# Fitting a minibinder to a bacterial YbhB/YbcL protein

The target is a bacterial Raf kinase inhibitor-like protein of the YbhB/YbcL family. Its site is built mostly from loops, with contributions from helices and strands, and mixes nonpolar side chains with charged groups and exposed backbone.

Target sequence: MDVHVKLDENGYIPDAYAKFADPAGLYAGTPTRSFPLEITGVPKGAATLAVVFYDVDSIPVCGFPWIHWCACDIPASATEFPADASNRRFGGMVQGKNSSASRLVGSHDPLLTCRYNGPQPPDCDHTYTLRVYALDNAPQLREGFWLNELLHAMEGHILAEAVAQLPARA

Starting binder, 85 residues: DDDFSRYRNVLFQIEANGLTLEEAIKLAKEKAKEKGYPESQIVSERENSVVIKAKKYDDDGIKAALIIIKKENDTYKVLMRPLAV

Every structure and outcome here is a computational prediction, with no lab measurement behind it. Each candidate is made from the best design so far, the incumbent, and compared with it.

## The C-terminal tail and the strands

After Leu83Pro, the predicted affinity for the target is far lower. Leu83, in the binder's C-terminal loop, nestles against target Cys62, Trp66 and Leu104, whereas proline reaches only target Val105. Contacts also shift near the binder's N-terminus. The likely problem is that proline's compact ring covers this nonpolar patch poorly while constraining the backbone. Leucine stays.

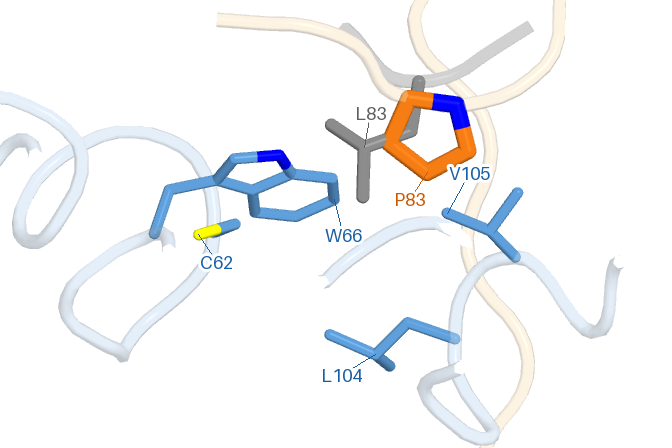
Leu83Pro is shown with the old side chain in gray, the new one in orange, and target Cys62, Trp66, Leu104 and Val105 in blue. Each close-up shows one of several predicted models, with close polar atoms joined by dashes; the description keeps to bonds found in a majority of the models.

Relative to the incumbent, Phe4Pro with Val43Thr makes the modelled interaction neither stronger nor weaker. Binder position 4, in the N-terminal loop, has no consistent partner before or after, and threonine on the second strand touches target Val61 as valine does. Binder Tyr7 loses its hydrogen bond to target Lys19, while binder Arg81 gains one to the backbone of target Gln120. These shifts may offset each other, and neither change is kept.

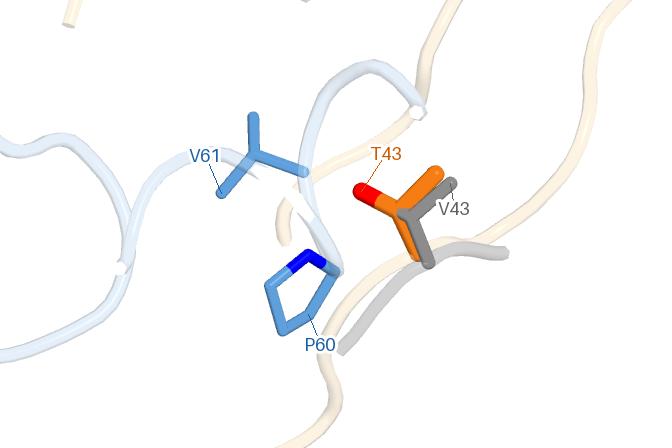
Val43Thr is shown beside target Pro60 and Val61.

In the presence of Asp60Glu and Lys63Arg, predicted binding appears unaffected. The binder's loop aspartate only grazes target Arg103, and glutamate adds an equally faint touch on target His108. On the fourth strand, arginine keeps lysine's contact with target Val105 but drops Gly106. Both changes preserve charge, which may be why they are tolerated together. The incumbent stands.

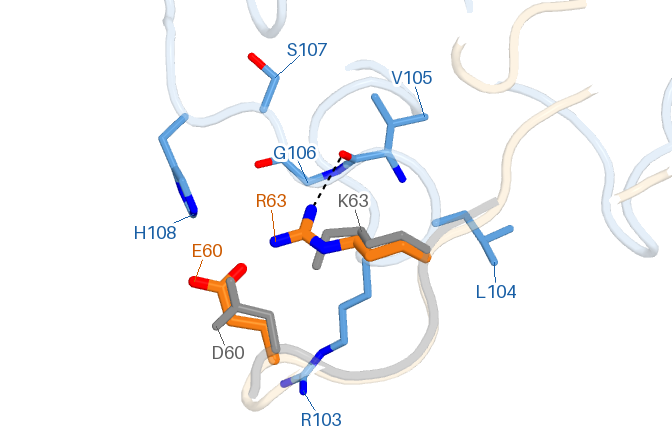
Lys63Arg and Asp60Glu appear along the target stretch from Arg103 to His108.

The computed binding call for Val43Thr alone is a loss. Threonine still meets target Val61, and binder Lys53 gains a hydrogen bond to the backbone of target Cys62. A hydroxyl beside a nonpolar side chain could be costly, but the contacts do not explain why the same change is tolerated alongside Phe4Pro. Valine remains.

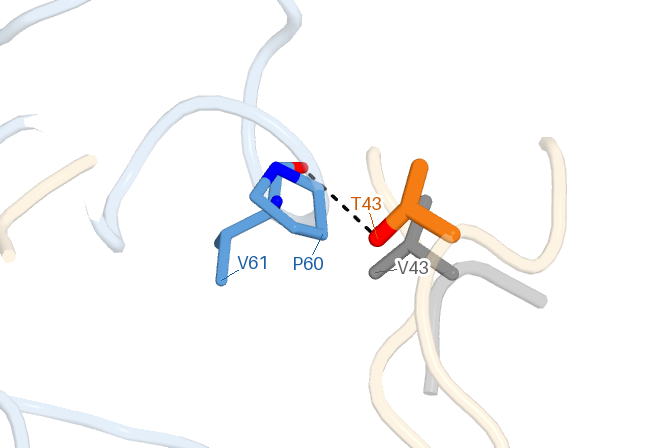
Val43Thr on its own is drawn with target Pro60 and Val61.

The Leu83Trp variant roughly keeps its predicted affinity. Tryptophan retains leucine's target partners, Cys62, Trp66 and Leu104, and extends to Val61 and Val105. Meanwhile, binder Leu66 comes off target Val61, and binder Arg6 loses its hydrogen bond to the backbone of target Phe20. The patch seems to accept extra bulk without rewarding it, and the change is not adopted.

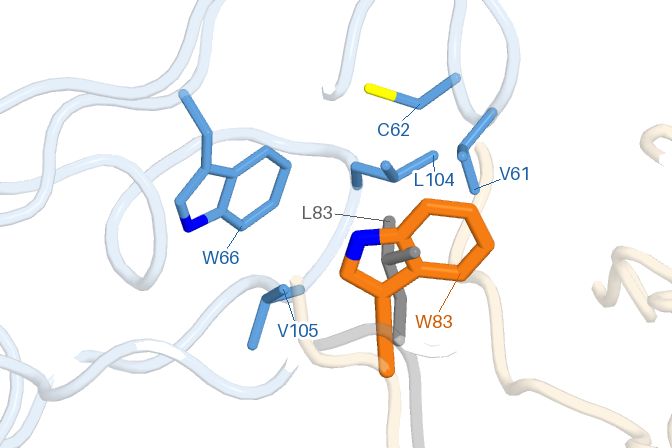
Leu83Trp is shown among target Val61, Cys62, Trp66, Leu104 and Val105.

After Leu83Val with Val85Trp, the expected affinity is far lower. In the incumbent, the terminal Val85 sits among target Ser58, Val61, Trp66 and Pro122, and its backbone hydrogen-bonds to target Gln120 and Tyr128. This candidate cannot be placed reliably on the target, so its contacts are unknown. Shortening one side chain while greatly enlarging the other may unseat the tail, but the blame cannot be divided here. Both changes are dropped.

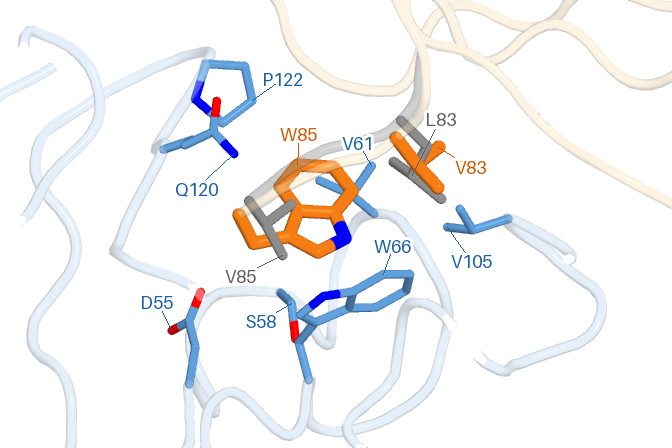
Val85Trp and Leu83Val are drawn with target residues including Ser58, Val61, Trp66, Val105 and Pro122.

## The N-terminal loop

Relative to the incumbent, Asn9Phe makes the predicted interaction weaker. The binder's asparagine hydrogen-bonds to the backbone of target Ala28, while phenylalanine simply lies against Ala28 and Gly29. Exposed backbone is probably better served by a polar amide than by a nonpolar ring, and asparagine stays.

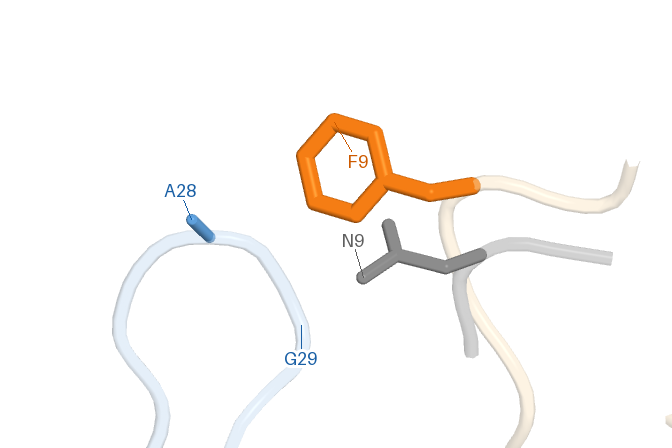
Asn9Phe is shown next to target Ala28 and Gly29.

With Arg6Trp present, modelled binding appears unaffected. Binder Arg6 forms a salt bridge with target Asp15, and both leans on target Phe20 and hydrogen-bonds to its backbone. It also sits near the like charge of target Arg169. Tryptophan keeps only the packing against Phe20, so relief from repulsion may balance the lost polar bonds. The candidate is set aside.

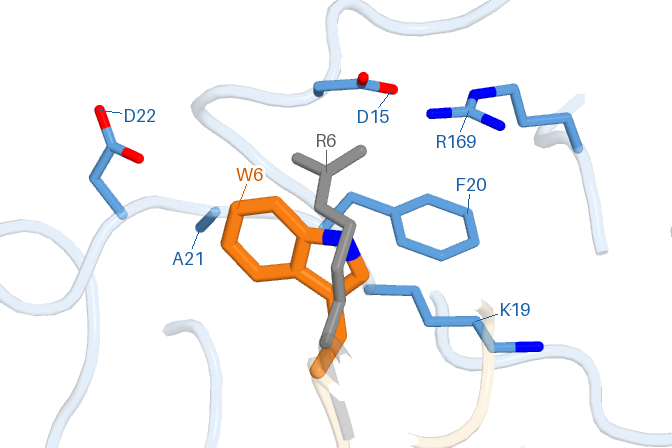
Arg6Trp appears with target Asp15, Lys19 through Asp22, and Arg169.

The predicted binding call for Asp3His with Ile68Leu is no change. Histidine rests against target Phe20 just as aspartate does. On the binder's fourth strand, leucine only brushes target Pro122, where isoleucine makes firmer contact, and elsewhere binder Asn9 picks up target Gly29. These look like small trades, and the starting design remains the incumbent.

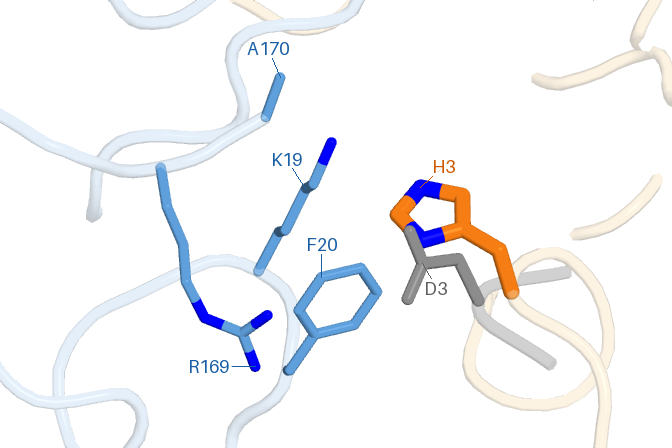
Asp3His is shown with target Lys19, Phe20, Arg169 and Ala170.

The variant carrying Asp2Trp and Arg8Asp gains predicted affinity. Binder Asp2 has no steady partner, while tryptophan lightly touches target Phe20. Position 8 moves from target Leu26 to Ala28.

The neighbors rearrange too. Binder Phe4 settles against target Phe20, and binder Tyr7 takes up target Leu26 and a hydrogen bond to the Lys19 backbone. Binder Arg6 lets go of target Asp15 and Phe20. The gain plausibly comes from reseating the loop on its aromatic residues, though neither change can be credited alone. Both are carried into the new incumbent.

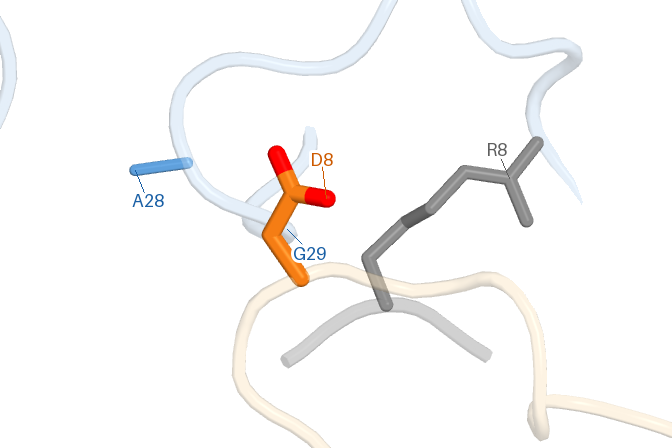
Arg8Asp is shown near target Ala28 and Gly29, with the old binder laid onto the new pose.

## The surface around target Trp66

After Leu83Val alone, the computed affinity is lower. Valine holds on to target Trp66 but misses Cys62 and Leu104, consistent with a side chain too short to span the patch. In the binder's N-terminal loop, Phe4 and Tyr7 also lose their packing against target Phe20 and Leu26, respectively. Leucine is retained.

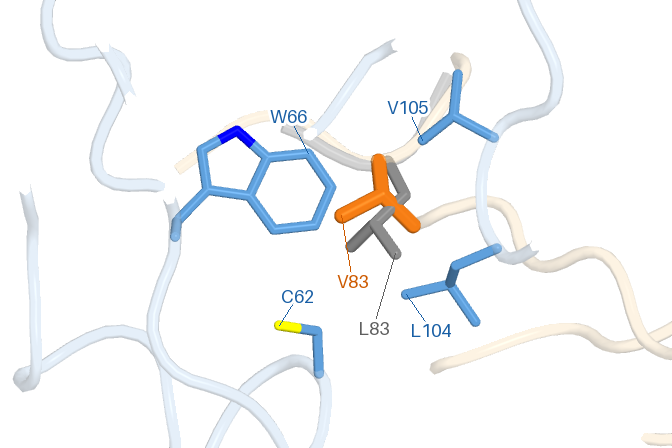
Leu83Val is drawn with target Cys62, Trp66, Leu104 and Val105.

Relative to the incumbent, Phe4Pro with Leu83Pro makes the predicted interaction much weaker. Binder Phe4 now has a contact to lose, and proline gives up target Phe20. Binder Pro83 touches target Trp66 and Val105 but leaves Cys62 and Leu104. Given its earlier result, Leu83Pro could account for much of the loss, though this pair does not separate the effects. Neither is kept.

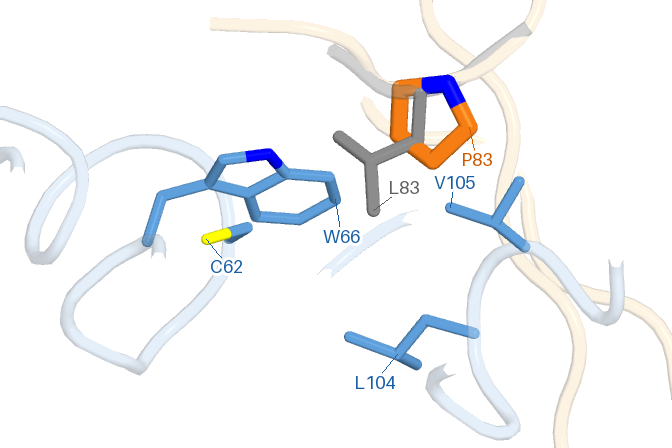
Leu83Pro is shown against target Cys62, Trp66, Leu104 and Val105.

In the presence of Val85Phe, predicted binding appears enhanced. Phenylalanine keeps valine's contacts with target Ser58, Val61, Trp66 and Pro122, preserves the hydrogen bonds from its backbone to Gln120 and Tyr128, and also reaches Cys62. Binder Leu83 gives up Cys62 and binder Leu66 leaves Val61, while binder Arg46 trades a hydrogen bond to the backbone of target Asp123 for a salt bridge with its side chain. The ring probably fills this largely nonpolar pocket more fully without disturbing the tail's backbone. This candidate becomes the incumbent.

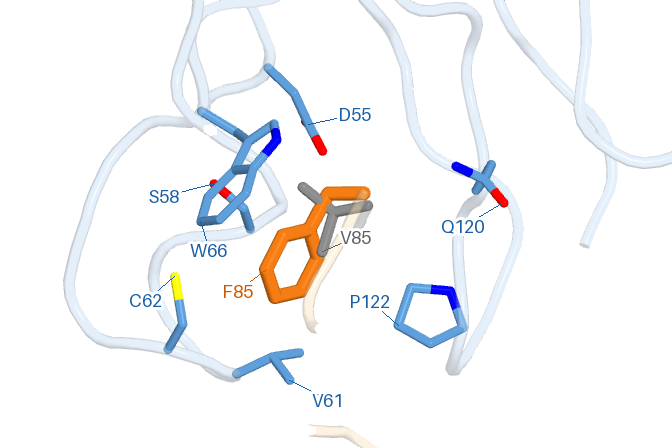
Val85Phe is shown among target Asp55, Ser58, Val61, Cys62, Trp66, Gln120 and Pro122.

## Side chains facing the target's backbone

The modelled binding call for Tyr7Asp is a loss. Binder Tyr7 hydrogen-bonds to the backbones of target Lys19 and Ala21 while lying against Leu26 and Gly29. Aspartate makes no lasting contact, and binder Trp2 and Phe4 also come away from target Phe20. This suggests that tyrosine helps position the surrounding loop, a job that a short, charged side chain cannot do. Tyrosine stays.

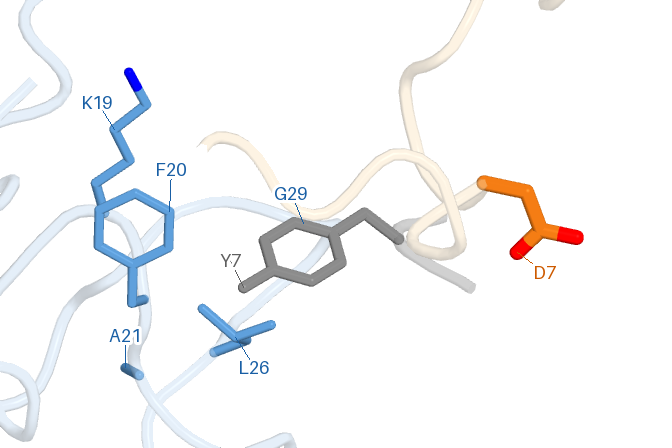
Tyr7Asp appears with target Lys19, Phe20, Ala21, Leu26 and Gly29.

The variant with Lys53Arg and Lys63Arg loses predicted affinity. On the binder's third strand, position 53 goes from skimming target Cys62 to hydrogen-bonding with the Val61 backbone. Binder Arg63 keeps lysine's packing and hydrogen bond with target Arg103, but exchanges Leu104 and Val105 for Gly106. Binder Arg46 also loses its packing against target Asp123. Lost packing may outweigh the new bond, but Lys63Arg is tolerated in the earlier pairing, so the cause is uncertain. The pair is discarded.

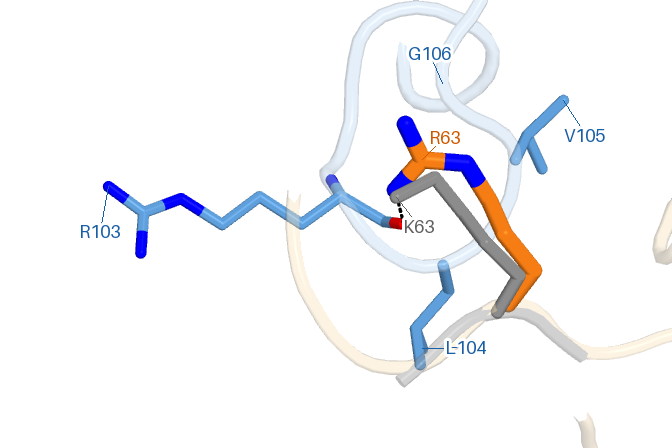
Lys63Arg is drawn beside target Arg103, Leu104, Val105 and Gly106.

## The whole interface

The best design overall carries Asp2Trp, Arg8Asp and Val85Phe. It is predicted to bind far better than the starting design, and its interface is modelled with confidence.

Final binder sequence: DWDFSRYDNVLFQIEANGLTLEEAIKLAKEKAKEKGYPESQIVSERENSVVIKAKKYDDDGIKAALIIIKKENDTYKVLMRPLAF

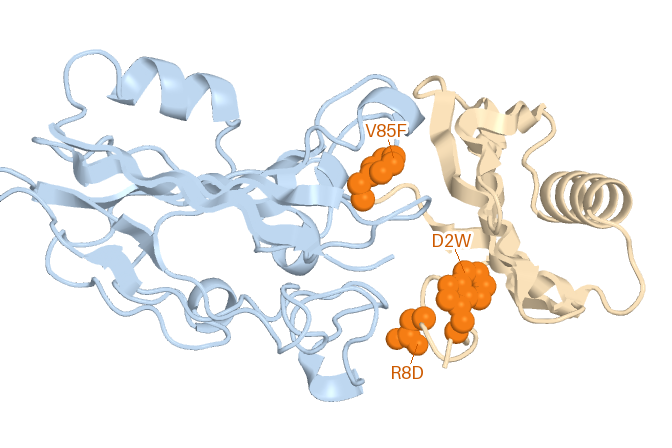
The final complex is shown with the target in pale blue, the binder in pale orange, and side chains that differ from the start as orange spheres.

The predictions favor a binder that grips with both ends. In the tail, binder position 83 needs a nonpolar side chain long enough to span target Trp66 and Leu104: leucine suffices and tryptophan is tolerated. Position 85 favors phenylalanine over valine, with its backbone bonded to target Gln120 and Tyr128.

In the binder's N-terminal loop, they favor Tyr7 for combined packing and hydrogen bonding, and a polar Asn9 facing the target's backbone. Trp2 and Asp8 are favored as a pair, with binder Phe4 against target Phe20. Between the ends, binder Lys63 and Ala64 follow the target's Arg103 to Val105 loop, while binder Arg46, Val51, Leu66 and Ile68 cover the stretch from target Pro122 to Cys124, although most of these positions are untested.

On the same evidence, avoid proline or valine at binder position 83, especially valine combined with Trp85, along with aspartate at 7, phenylalanine at 9, Val43Thr alone, and arginines at 53 and 63 together. Added bulk looks most useful where it extends nonpolar packing and leaves existing backbone hydrogen bonds intact.